# Variants of a minibinder against a thioesterase

The target was a thioesterase from Alphaproteobacteria.

Target sequence: MRPHIFPFTIAYADTDAEGIVYHARYLEIAERARMNWLRGRVVADGDIGFVVRELNIKYLQPLKVGDEFVVETQMTDIGAASVKIEQKFVKDGIISAIINIKVAYLGGDMRPKKIPEDFIRGLI

Starting minibinder: MILAYVLARIHAQYPERLPGADETEITIRLERRQTPRGLRPVFAVEAVYRRDGRVIDRRSRIIPA

The two are predicted to dock like this:
Amino acid sequence: MRPHIFPFTIAYADTDAEGIVYHARYLEIAERARMNWLRGRVVADGDIGFVVRELNIKYLQPLKVGDEFVVETQMTDIGAASVKIEQKFVKDGIISAIINIKVAYLGGDMRPKKIPEDFIRGLI
Amino acid sequence: MILAYVLARIHAQYPERLPGADETEITIRLERRQTPRGLRPVFAVEAVYRRDGRVIDRRSRIIPA
Repeated sequence: MRPHIFPFTIAYADTDAEGIVYHARYLEIAERARMNWLRGRVVADGDIGFVVRELNIKYLQPLKVGDEFVVETQMTDIGAASVKIEQKFVKDGIISAIINIKVAYLGGDMRPKKIPEDFIRGLI
Repeated sequence: MILAYVLARIHAQYPERLPGADETEITIRLERRQTPRGLRPVFAVEAVYRRDGRVIDRRSRIIPA
């Protein structure tokens, strides 16, 4: 399975006074990468949809203003009502950060529900 | 987005870079915790700071969701 590739360039708005990317900004950039990856897909009528239950992030090499990199996104595990996603921030072949996300799919009653097969088709 | 806001609100207590560390690992987990008012949703946040694979500091906090 090939990861989805989302290119990004760090702007001053993403950084502290020293030009280093704020740690929370990584989560926001990663969310945009996931939205791009899943674009055009919709959840079933009446369902709540996907909820992030856990997020783990490892900060390895800082990103700085002007850095060009990609976010590589892929599913690492898929259950009936849950998905695990890995997102790597890669600059010049070096991993700057790794995010691992556990996502649950909830029905309208706020309980785990089977992910629509049409939604996941083409992501694996 | 909401997990990013959680981190942004507590960044001073959970810095991305801790002097002496070469790796920072932060976990945010949505949990339900028993309180006097019943089960309530919370964010359980843990930060682990390492150097050469060894943990040199660990911080944790429960934040109301």

Every complex described here was modeled, and every binding outcome is a prediction from those models, not a measurement.

1. Y5H left predicted affinity about where it started. Neither tyrosine nor histidine at this position in the binder's first helix made a lasting contact with the target, so the starting design remained the current lead.

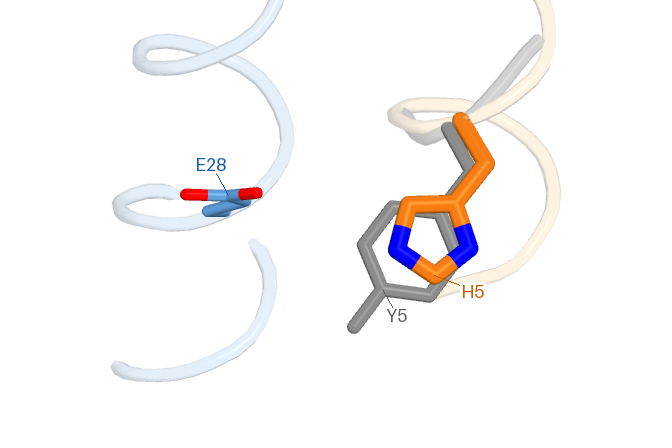
Y5H beside target Glu28, with the old side chain in gray, the new one in orange and the target in blue. Each close-up shows one of several predicted models, with close polar atoms joined by dashes; the text counts only contacts that most of the models share.

2. E16G increased predicted affinity. The binder's loop residue Glu16 had rested against target His23 and Tyr59, which glycine only grazed. Removing the charge or freeing the backbone may have been worth more than that packing. This variant became the current lead.

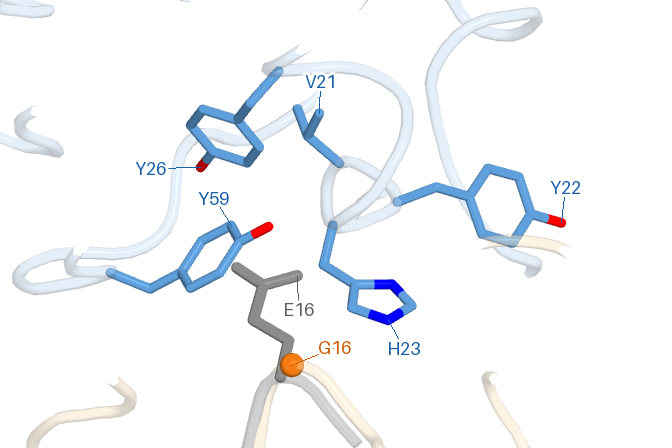
E16G among target Tyr22, His23, Tyr26 and Tyr59.

3. Y14L/R29Y was a poorer predicted binder. Binder Leu14 kept the loop's backbone hydrogen bond to target His23, and Tyr29, on the first strand, still lay against target Glu54. Elsewhere, binder Ile2 replaced Leu3 against target Val52 and Leu55. Neither swap could be blamed alone, and both were dropped.

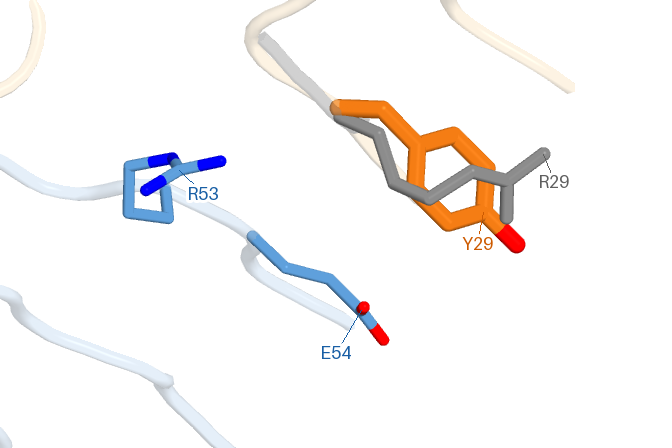
R29Y beside target Arg53 and Glu54.

4. With A8L, predicted affinity hardly moved. Leucine reached from the binder's helix to sit against target Ala24, which alanine had only brushed. The added contact brought no evident benefit, and Ala8 stayed.

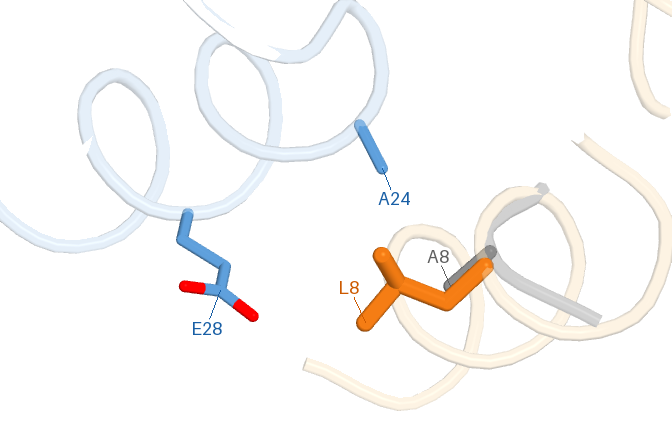
A8L near target Ala24 and Glu28.

5. R17E made little difference to predicted affinity. The binder's loop gave up a salt bridge to target Asp16 and packing with Ile20, meeting target His23 instead. That salt bridge appeared dispensable, but the swap was not kept.

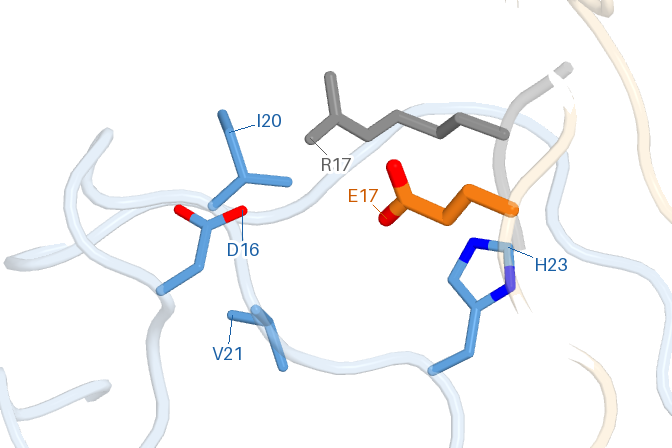
R17E with target Asp16, Ile20 and His23.

6. E25R decreased predicted affinity and was set aside. On the binder's first strand, Glu25 had hydrogen-bonded to target Asn56 and lain against both Asn56 and Lys58. Arginine kept only the Lys58 contact. Losing the bond and bringing two positive charges together probably explained the cost.

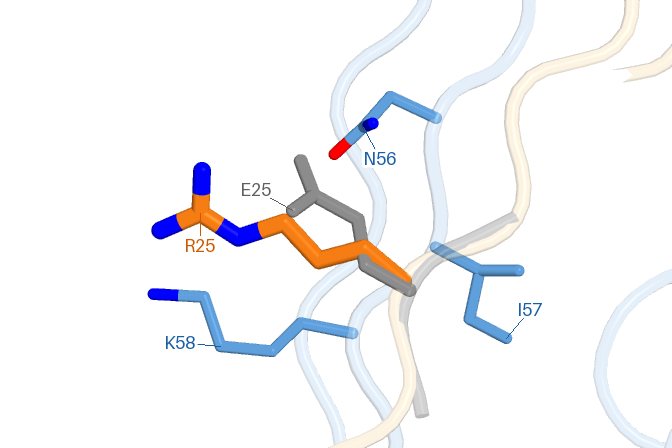
E25R across from target Asn56, Ile57 and Lys58.

7. Y14F roughly matched the current lead in predicted affinity. This binder residue bonded to target His23 through its backbone, so removing the ring's hydroxyl left that link intact. Tyr14 was retained.

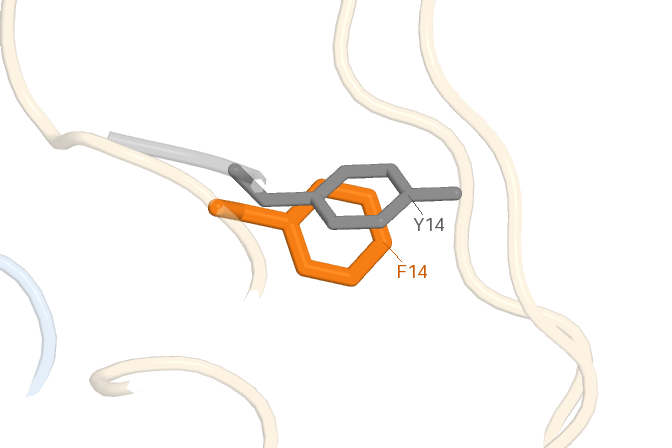
Y14F, with no target residue close enough to be drawn.

8. M1S gave a better predicted binder. Met1 had hydrogen-bonded to target Glu31 through its backbone, whereas serine could offer its side-chain hydroxyl. A small polar group plausibly suited that carboxylate better than a long, oily one. The current lead now carried M1S/E16G.

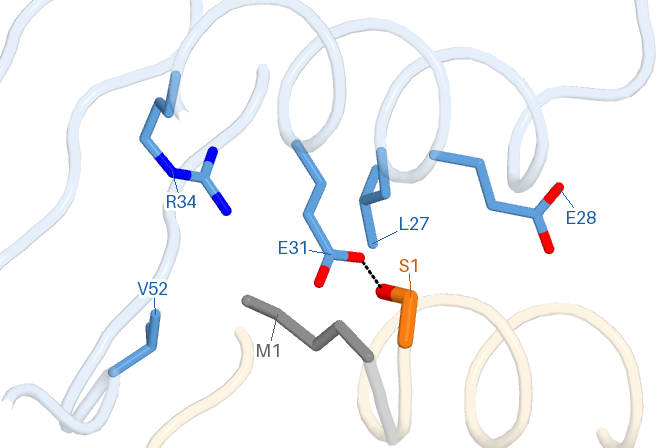
M1S near target Glu28, Glu31 and Arg34.

9. Y14F, made on this updated lead, again left predicted affinity essentially unchanged. The backbone bond to target His23 persisted, further suggesting that the hydroxyl contributed little. The swap was not adopted.

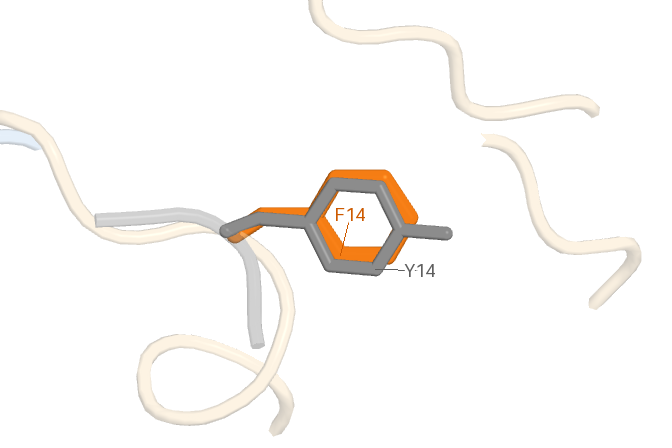
Y14F in the binder, with no target residue within drawing range.

10. After P15Q, predicted affinity decreased. Binder Pro15 had only skimmed target His23, while glutamine hydrogen-bonded to target Asp16 and the His23 backbone and leaned on Tyr22. These added contacts did not explain the decline. Proline's rigid ring may have held the loop in a useful shape, and it stayed.

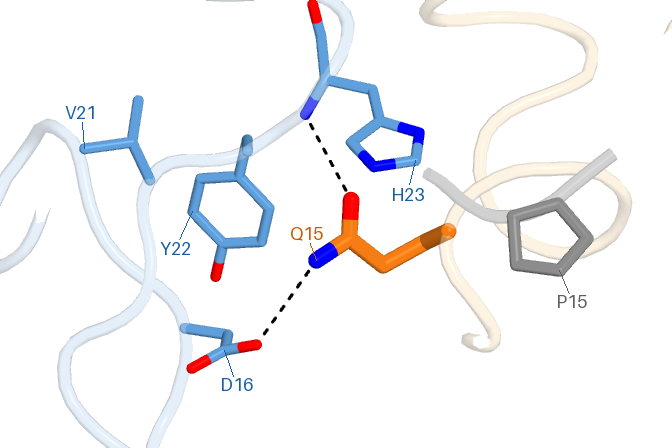
P15Q among target Asp16, Tyr22 and His23.

11. R29A was neither a better nor a poorer predicted binder. Alanine still touched target Glu54 from the binder's strand but could not form arginine's salt bridge, so that charge pair seemed to add little. The current lead stood.

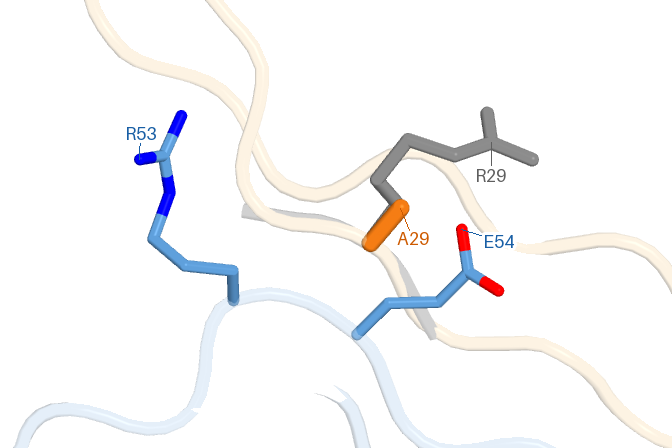
R29A next to target Arg53 and Glu54.

12. D22A/T24I lowered predicted affinity. At the start of the binder's first strand, Ala22 lost a faint contact with target Leu60, while Ile24 preserved threonine's backbone pairing and packing with target Tyr59. Binder Tyr14 also lost its bond to target His23, though that had happened without penalty with R17E. The cause remained unclear, and neither swap was kept.

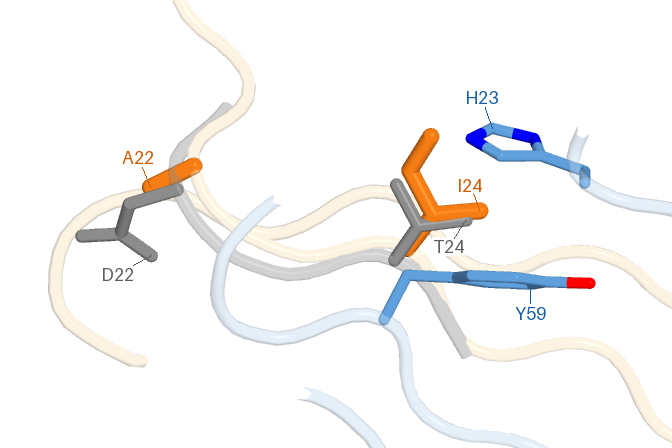
D22A/T24I with target His23 and Tyr59.

13. P15N/I28E was a far poorer predicted binder. Binder Asn15 touched target Tyr22 and bonded to the His23 backbone, much as glutamine had. Binder Glu28 kept the strand's backbone bond to target Leu55 but brought a charge near the hydrophobic Leu27, Val52 and Leu55. Burying that charge may have compounded the loss of proline, although the two effects were not separated. Both swaps were discarded.

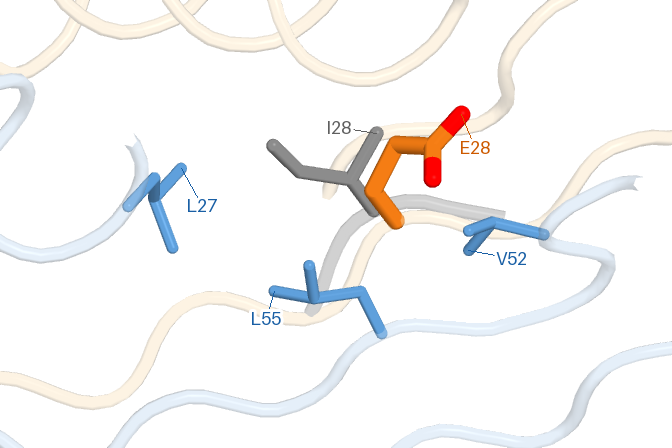
I28E near target Leu27, Val52 and Leu55.

14. With Y14F/D57L, predicted affinity held steady. Binder Phe14 again kept the backbone bond to target His23, and position 57, on the binder's third strand, had no persistent target contact before or after. Neither swap went forward.

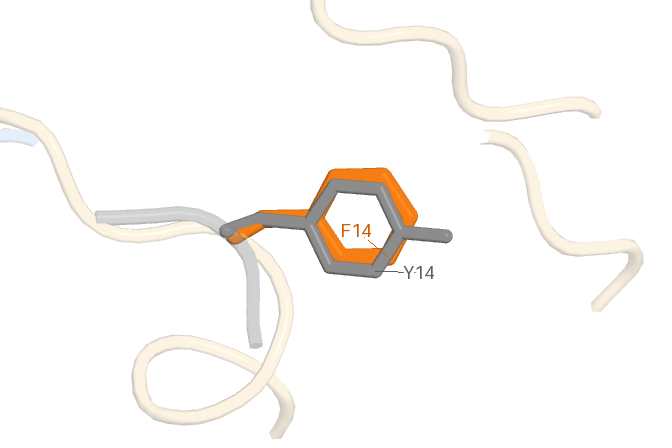
Y14F, with no target residue near enough to appear.

15. L7E/I26V produced no clear change in predicted affinity. Binder Leu7 had nestled against target His23, Ala24 and Leu27, whereas glutamate sat by the like-charged target Glu28. Binder Tyr14 took over leucine's former contacts, perhaps compensating. Binder Val26 maintained the backbone bond to target Ile57 and the packing with Tyr59. The current lead was unchanged.

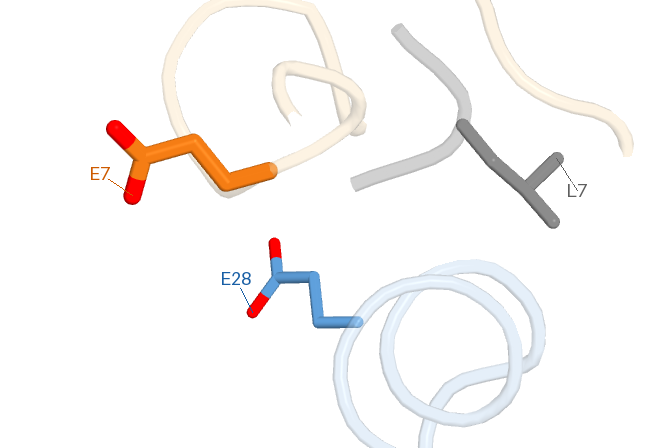
L7E beside target Glu28, with the old binder laid onto the new pose.

16. Predicted affinity for L7A/T24G decreased. Binder Ala7 scarcely reached target His23, Ala24 and Leu27, and Gly24 kept its backbone bond to target Tyr59 but lost threonine's packing there. Trimming either side chain could have caused the decline, and the pair was dropped.

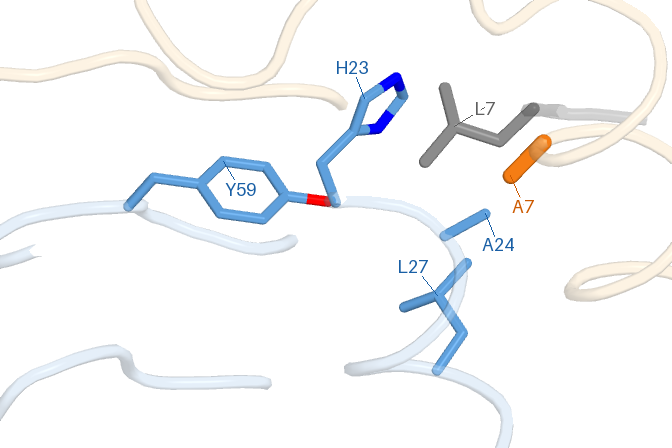
L7A with target His23, Ala24, Leu27 and Tyr59.

17. E25M/R29L made a poorer predicted binder and was not kept. Both binder side chains still touched the target's strand, but Met25 lost the hydrogen bond to target Asn56 and Leu29 the salt bridge to target Glu54. Since R29A had been tolerated and E25R had not, losing Glu25 was the likelier cause.

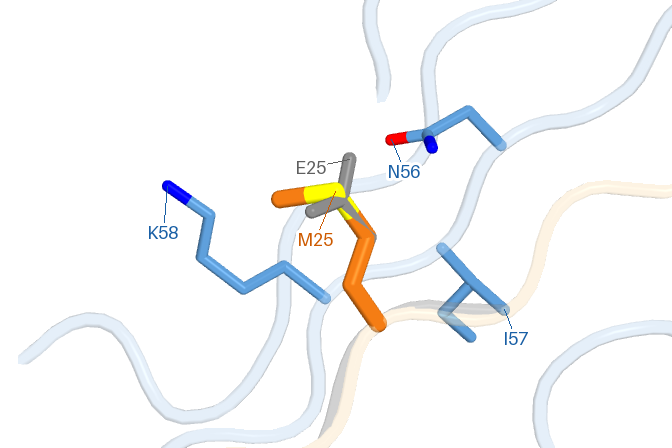
E25M opposite target Asn56, Ile57 and Lys58.

18. L3A/H11V increased predicted affinity. Binder His11 had only grazed target His23, whereas valine made a backbone hydrogen bond to it and fitted against His23, Ala24 and Leu27. Binder Ala3 gave up leucine's contacts with target Val52 and Leu55. Meanwhile binder Leu7 moved from target His23 and Ala24 to Leu55, and binder Ala4 replaced Ser1 in bonding to target Glu31. The helix appeared to have reseated along this largely hydrophobic surface. Neither swap could be credited alone, and both joined the current lead.

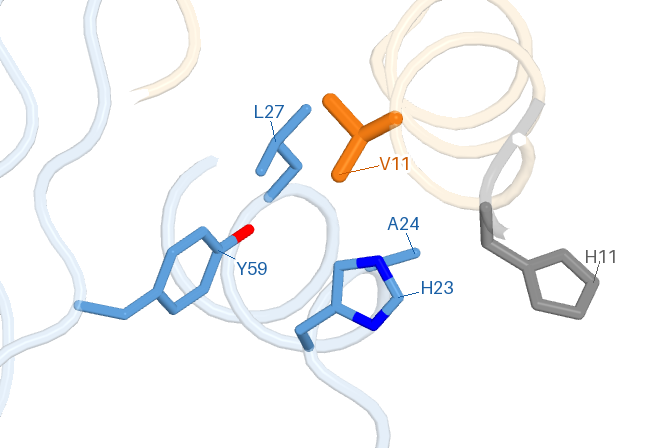
H11V with target His23, Ala24, Leu27 and Tyr59, the old binder laid onto the new pose.

The best design overall carried M1S/L3A/H11V/E16G. It was a far better predicted binder than the start, and its interface was modeled with confidence.

Final sequence: SIAAYVLARIVAQYPGRLPGADETEITIRLERRQTPRGLRPVFAVEAVYRRDGRVIDRRSRIIPA

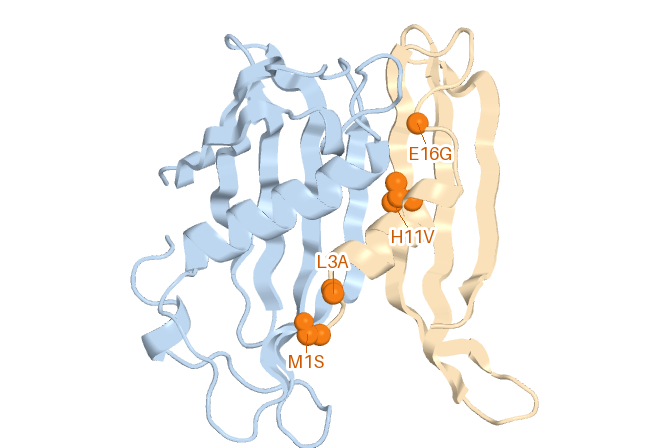
The whole final complex, with the target in pale blue, the binder in pale orange and the side chains that differ from the start as orange spheres.

The predictions favored a binder that paired a strand with the target's strand and laid a helix against the neighboring surface. Binder Thr24, Ile26, Ile28 and Leu30 made backbone hydrogen bonds to target Tyr59, Ile57, Leu55 and Arg53, respectively. The clearest side-chain preference along this strand was for glutamate at binder position 25, beside target Asn56 and Lys58. Threonine at 24 and a hydrophobic residue at 28 also looked worth keeping, though that evidence came from paired swaps. Position 29 did not need its salt bridge.

On the binder's helix, the favored arrangement used small or aliphatic side chains: Ala4 at target Glu31, Leu7 against target Val52 and Leu55, and Ala8 and Val11 over target Ala24 and Leu27. In the binder's loops, the predictions favored proline at 15 and glycine at 16, and accepted either tyrosine or phenylalanine at 14. Serine at 1 helped when introduced, although its hydrogen bond was absent from the final model.

The predictions argued against a positive charge at binder position 25, against replacing Pro15 to gain polar contacts and, less certainly, against a charge at 28. Shrinking positions 7 and 24 together was also unfavorable, and added contacts alone were no assurance of higher predicted affinity.